# Sequence edits in a minibinder against LldG

The target was L-lactate dehydrogenase complex protein LldG from Halopenitus.

Target sequence: MSGRVTRFEQSATQGPTTVDRIHADEFDDALADVLEGPAVGAPLPFEGVSLPQDVTRNPTPRELRNARIGVTPVGPAVADLGSVVVRSGAEGAEQISLYPDTHVAVLAASDIQPTIADAITEIGARVASGLTSAVLATGPSGTGDMGSVVYGAHGPSSVHVIVLEDR

Starting binder: MSRRRRKDRRFMFLQMEFSLDDRRFHAIVRLHGFDPASFPELVEEITKALAKMAKDIFPDQDEEEAEERLKLKYSLNREEIDIGR

Predicted structure:
Amino acid sequence: MSGRVTRFEQSATQGPTTVDRIHADEFDDALADVLEGPAVGAPLPFEGVSLPQDVTRNPTPRELRNARIGVTPVGPAVADLGSVVVRSGAEGAEQISLYPDTHVAVLAASDIQPTIADAITEIGARVASGLTSAVLATGPSGTGDMGSVVYGAHGPSSVHVIVLEDR
Amino acid sequence: MSRRRRKDRRFMFLQMEFSLDDRRFHAIVRLHGFDPASFPELVEEITKALAKMAKDIFPDQDEEEAEERLKLKYSLNREEIDIGR
Repeated sequence: MSGRVTRFEQSATQGPTTVDRIHADEFDDALADVLEGPAVGAPLPFEGVSLPQDVTRNPTPRELRNARIGVTPVGPAVADLGSVVVRSGAEGAEQISLYPDTHVAVLAASDIQPTIADAITEIGARVASGLTSAVLATGPSGTGDMGSVVYGAHGPSSVHVIVLEDR
Repeated sequence: MSRRRRKDRRFMFLQMEFSLDDRRFHAIVRLHGFDPASFPELVEEITKALAKMAKDIFPDQDEEEAEERLKLKYSLNREEIDIGR
């Protein structure tokens, strides 16, 4: 229950990931508090939770490159790592999570799995029904960055996770 | 320690691509910002979980058959992001 959310938050916030734990009816205010500059987004599948009109849907490549904020649903998440999974879809969620400087990840508490193995098991059910790709965002605080930084190839510089505790 | 001085930090991520046919489960894991030698336990856990997924998809297999049905490739993507094909 809330123990997994607490564990996920502890793991995620060891680095530049921030976590906001809310009920779904607080979402509009919680998102408004972190939106800054041009924002793009993928549809949010949670009841009573939707993108405001000033978040661009189905962005052009230029809009994607110019966005400071990318808003996507995520799931599963991994409590032990503080990691989130962005699954593929028609809405471009993977690119929206990676191109902007800040990824705002919207997560149902029920989608938090304890371990990477549990999360991959959950993904496997979706692969069997047609999922073709996913991004696991681990963040520098969860694993550290010991490798070479690649020009032009990066994830976001920060992640903000909004956890819907009543979902 | 002040995190304001770490403006060049980037999130590491794994880009996973999956495909199935009637004989094989293919998984390509592209590592971005990642030195797998520094995270051997994470890489091992992901590999074991993908192997288990292959066994779950093709349940009437012994160990030798399961290895033949999983095609798993890890690559370091040091030049660009290649996601969503």

All structures and effects on binding were computed, and none was tested experimentally.

Mutant 1. Arg3Asp, Met12Leu, Phe13Leu and Gly33Asn were together predicted to be harmful. The binder docked differently, losing backbone hydrogen bonds from position 12 to target Thr138 and Gly139, and contacts from position 13 to target Leu98, Val135, His154 and Gly155. A hydrogen bond from Asn33 to target Gln14 apparently did not compensate. The starting design remained the parent sequence.

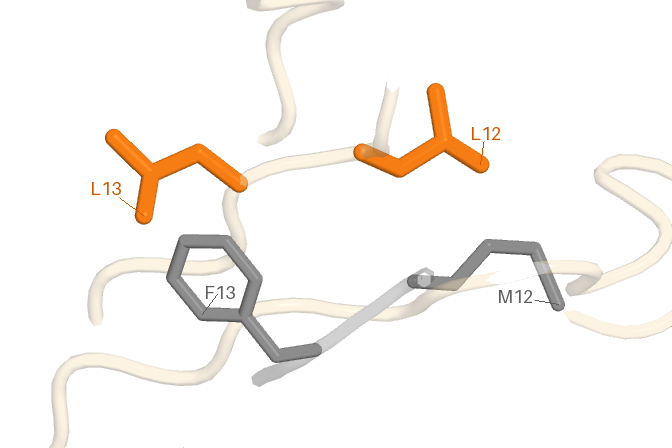
Met12Leu and Phe13Leu, with the old binder overlaid on the new pose and no target residue near enough to draw (old side chains gray, new orange, target blue wherever shown). Throughout, dashed lines are the polar contacts of just the one model drawn; only those that persist from model to model count as bonds in the text.

Mutant 2. Met12His, Asp35Ile and Glu79Gln were computed to be unfavorable. Loop position 12 lost its hold on target Thr138 and Gly139, and position 35 left target Met146. Weaker anchoring of the loop may explain the result.

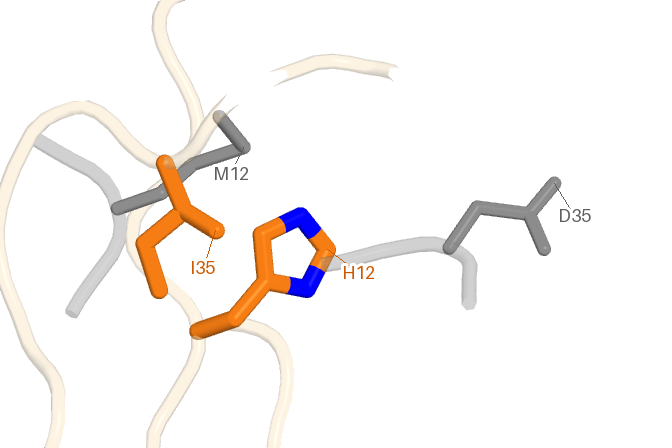
Met12His and Asp35Ile, with the old binder overlaid on the new pose and no target residue within drawing range.

Mutant 3. The prediction for Arg9Lys with Phe13Leu was harmless. The smaller Leu13, on the first strand, traded the ring's contacts for target Ala137, while Lys9 hydrogen-bonded to the backbone of target Gly155. Phe13 seemed replaceable, and the parent sequence stayed.

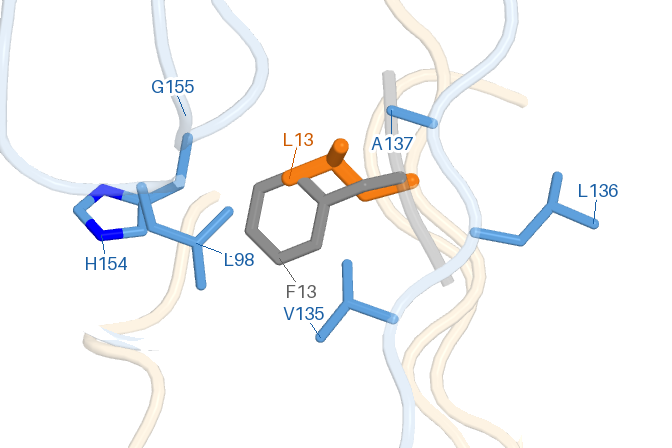
Phe13Leu with target Leu98, Val135, Ala137 and His154.

Mutant 4. Phe11Tyr, Arg78Phe and Glu79Thr were predicted to be very harmful. No reliable complex emerged. Binder Phe11 had nestled among target Pro16, Pro140, Pro156 and Val159, where an added hydroxyl might fit poorly, but Arg78, previously against target Val150, had also changed.

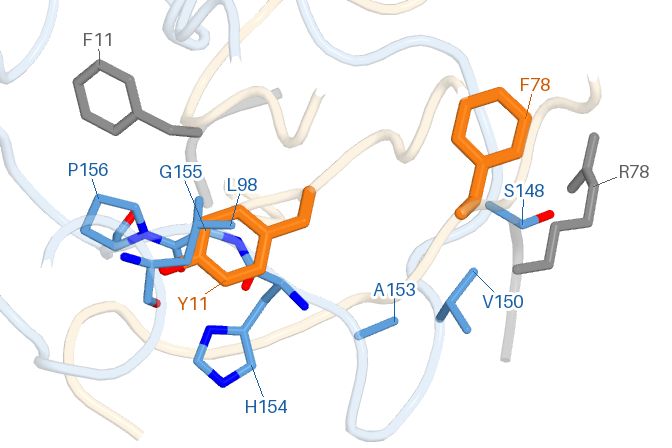
Phe11Tyr and Arg78Phe overlaid on the earlier pose, near target Val150, His154 and Pro156.

Mutant 5. Phe13Arg, Leu14Phe and Phe18Arg were computed to be strongly unfavorable. The binder could not be placed with confidence. Its Leu14 had lain against target Leu136, and Phe18 against target Ile123 and Val127. Putting a charge on that latter nonpolar patch was one plausible cause.

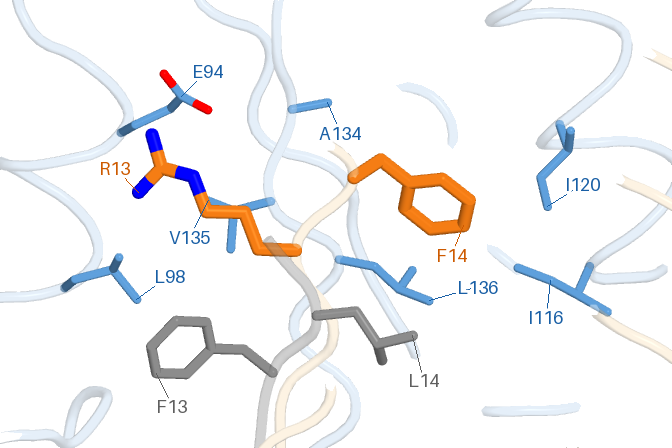
Phe13Arg and Leu14Phe overlaid on the earlier pose, near target Leu98, Val135 and Leu136.

Mutant 6. Glu17Asp, Asp35Leu, Phe39Gly and Ile83Ala came out as neutral in the prediction and were not kept. Strand position 17 still only grazed target Thr132 and Ser133, and loop positions 39 and 83 had no steady contact. Position 35 left target Met146, suggesting that this contact was dispensable.

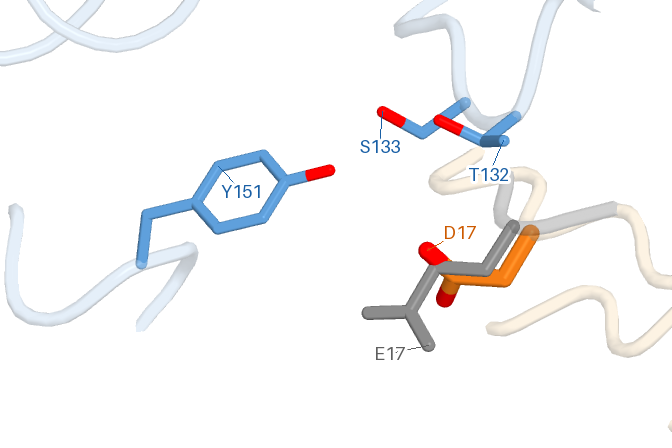
Glu17Asp with target Thr132, Ser133 and Tyr151.

Mutant 7. Glu17Tyr with Glu80Asn was predicted to be harmless. The larger Tyr17 rested against target Ser133, while Asn80 stayed off the interface. Covering this small polar residue apparently added little, and the parent sequence was retained.

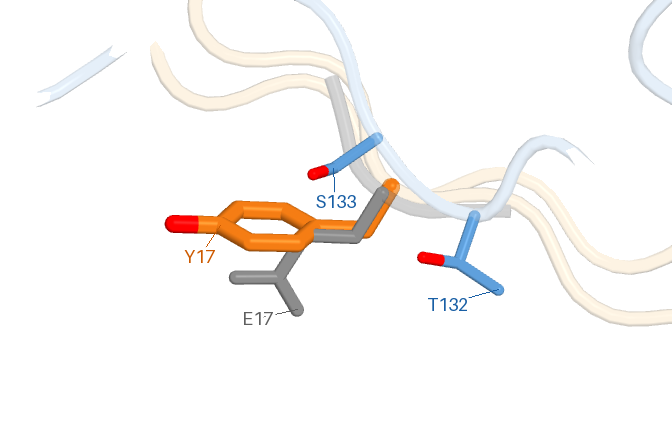
Glu17Tyr with target Thr132 and Ser133.

Mutant 8. Phe11Gln, Met12Gln and Met53Trp carried a large predicted penalty, being computed as strongly unfavorable. No dependable pose remained. Polar amides replaced hydrophobic loop residues around target Pro140, and a bulky indole replaced the helix methionine against target Ile120, Gly124 and Val127. Either change could have disrupted the fit.

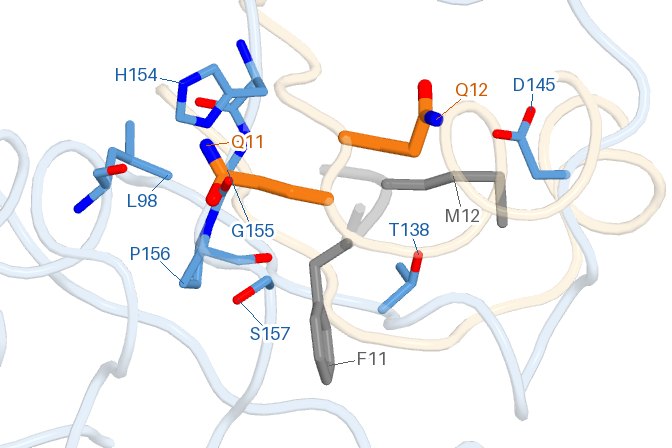
Phe11Gln and Met12Gln overlaid on the earlier pose, near target Thr138, His154 and Pro156.

Mutant 9. Arg9Glu and Met53Gly were predicted to be severely harmful. The docking became uncertain. Arg9 had only brushed target Ser157, so the likelier culprit was Gly53, which removed a hydrophobic contact and could destabilize the binder's helix. The charge reversal could not be excluded.

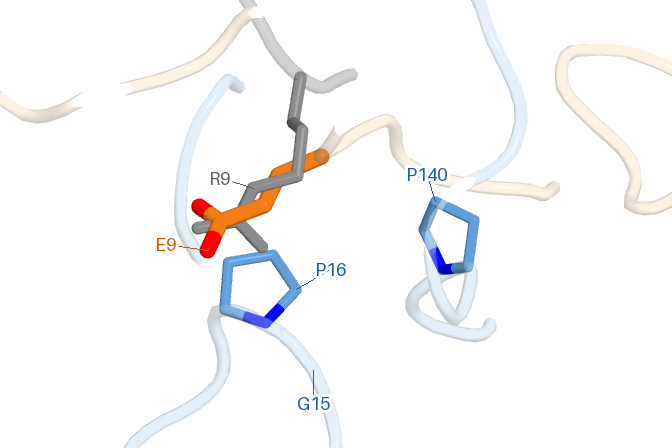
Arg9Glu with target Gly15, Pro16 and Pro140.

Mutant 10. The combination of Arg3Ser, Met16Ile, Asp35Glu and Arg78Trp was computed to be highly unfavorable. It gave no trustworthy pose. Binder Met16 had paired its backbone with target Ala134, and a branched side chain might crowd that junction, although the old contacts did not identify a cause.

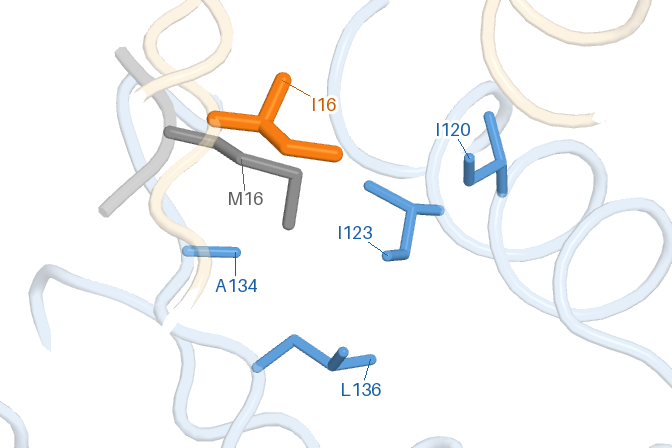
Met16Ile with target Ile120, Ile123, Ala134 and Leu136.

Mutant 11. Met1Asn with Arg9Tyr was predicted to be helpful. Tyr9 settled against target Gly15 and Pro16, a surface suited to a flat ring, whereas Asn1 made no steady contact. In the shifted pose, binder Glu45 and Ile46 gained target Ala117 and Ile116, respectively, and Phe11 left target Pro16 and Pro156. Tyr9 was the likelier contributor, and both edits entered the parent sequence.

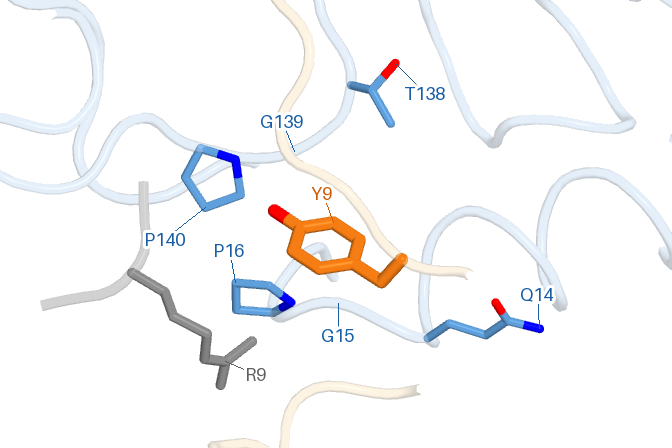
Arg9Tyr with target Gln14, Gly15 and Pro16, the old binder overlaid on the new pose.

Mutant 12. Arg6Glu and Ile46Ser were computed to be strongly unfavorable. Loop position 6 lost target Gln14, and the small, polar Ser46 scarcely reached target Ile116 and Ile120, which isoleucine had covered. The loss of hydrophobic packing between the helices probably mattered.

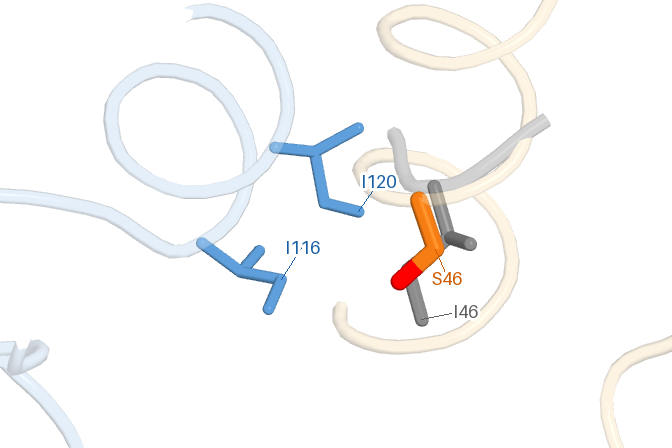
Ile46Ser with target Ile116 and Ile120.

Mutant 13. Asp8His, Tyr9Leu and Gly33Lys were predicted to be harmless overall and were not adopted. Leu9 met target Leu81 instead of Gly15 and Pro16, while Lys33 hydrogen-bonded to target Ser141 and Thr143. Position 9 seemed to accept another hydrophobic residue, unless Lys33 masked a loss.

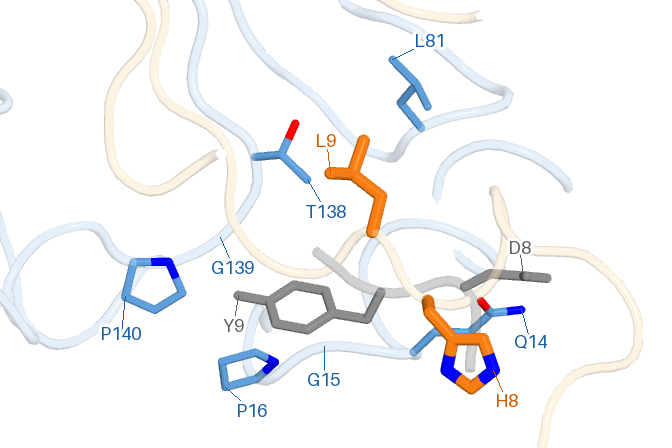
Tyr9Leu and Asp8His with target Gly15, Pro16 and Leu81.

Mutant 14. Arg3Tyr, Met12Leu, Leu50Phe and Ser75Phe were computed to be favorable. Tyr3 reached target Leu81, and Leu12 added nonpolar contact with target Leu136 while keeping its backbone bonded to target Thr138. Phe50 stayed against target Ile120, and Phe75 made no steady contact. All became part of the parent sequence, though none could be credited alone. Met12Leu had also appeared in mutant 1, so context evidently mattered.

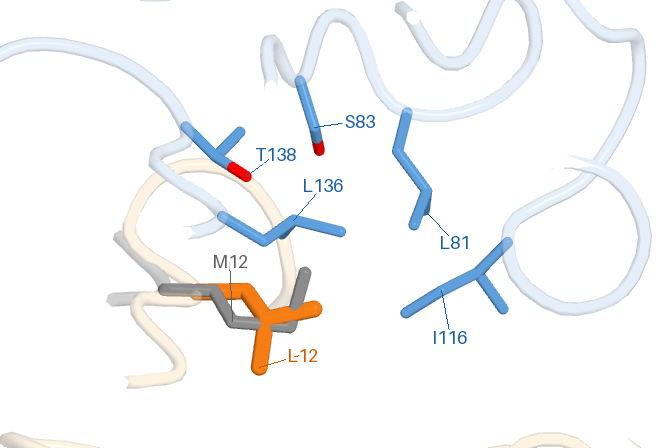
Met12Leu with target Leu81, Leu136 and Thr138.

Mutant 15. For Leu14Phe, His32Ile, Asp56Tyr and Asn77Val, the predicted effect was harmful. Phe14 preserved the backbone pairing with target Leu136, but binder Leu12 lost contact with that residue, perhaps through crowding. Ile32 exchanged target Val149 and Val150 for His154, and Tyr56 gained target Thr121 without rescuing the mutant.

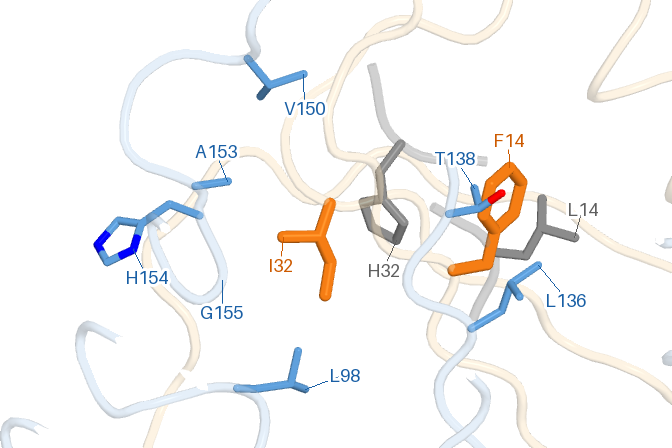
Leu14Phe and His32Ile with target Leu136, Val150 and His154.

Mutant 16. Phe13Glu, Gln15Arg and Ile57Leu were predicted to be helpful. Glu13 kept only target Val135 from the ring's broad contacts, and Arg15 moved from target Val150 to Val135. These oppositely charged strand neighbors might stabilize each other. On the helix, Leu57 covered target Val127 and Ala128, where isoleucine had just skimmed Val127, and binder Leu20 also reached Val127. Fuller nonpolar coverage may have contributed, and all the edits joined the parent sequence.

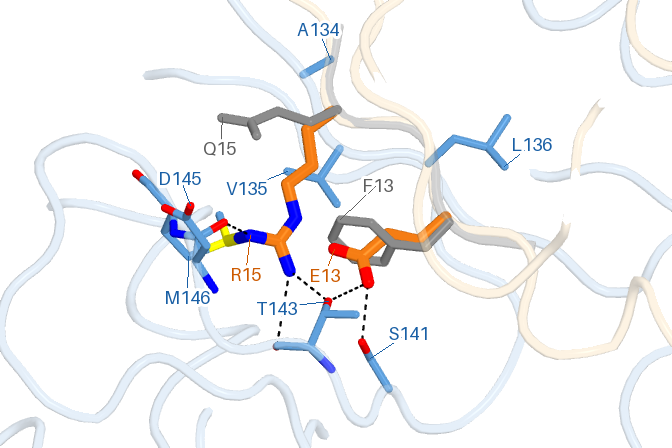
Phe13Glu and Gln15Arg with target Ala134, Val135 and Leu136.

Mutant 17. Leu14Phe, Met16Leu, Ile46Tyr and Leu57Val were computed to be very unfavorable. Binder positions 12, 14 and 16 lost their backbone bonds to target Thr138, Leu136 and Ala134. Tyr46 lost target Ile120, and the shorter Val57 exchanged target Ala128 for Gly124. The broken strand pairing was the likeliest explanation.

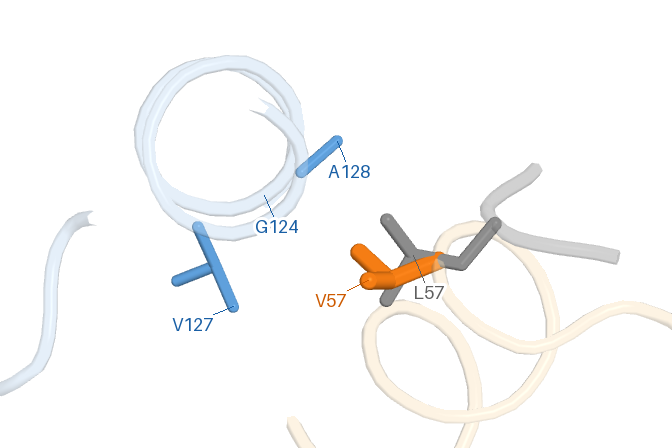
Leu57Val with target Gly124, Val127 and Ala128.

Mutant 16 was the best design, ranking far above the start with a confidently modeled interface. It carried Met1Asn, Arg3Tyr, Arg9Tyr, Met12Leu, Phe13Glu, Gln15Arg, Leu50Phe, Ile57Leu and Ser75Phe.

Final binder: NSYRRRKDYRFLELRMEFSLDDRRFHAIVRLHGFDPASFPELVEEITKAFAKMAKDLFPDQDEEEAEERLKLKYFLNREEIDIGR

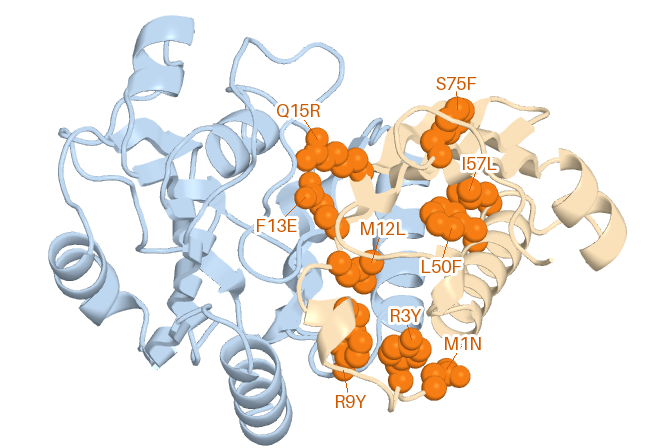
The final complex, with the target pale blue, the binder pale orange and side chains changed from the start as orange spheres.

The predictions favored a binder that paired with the target's strand and covered the adjacent helix. Binder Leu12, Leu14, Met16 and Phe18 supplied hydrophobic side chains and backbone hydrogen bonds to target Thr138, Leu136, Ala134 and Thr132, respectively. Binder Leu42, Ile46, Ala49, Phe50, Met53 and Leu57 formed a nonpolar face along the target helix from Ile116 to Ala128. The leading loop did best with tyrosine or leucine at position 9, near target Leu81, and phenylalanine at 11, near target Pro16. Positions 13 and 15 accepted an opposite-charge pair beside target Val135, and position 17 tolerated variation.

The predictions argued against polar residues at binder positions 11, 12, 18 and 46, phenylalanine at 14, branched replacements for Met16, drastic size changes at 46 or 53, and aromatic residues at 78. Each was tested only alongside other edits, so these cautions remained inferences.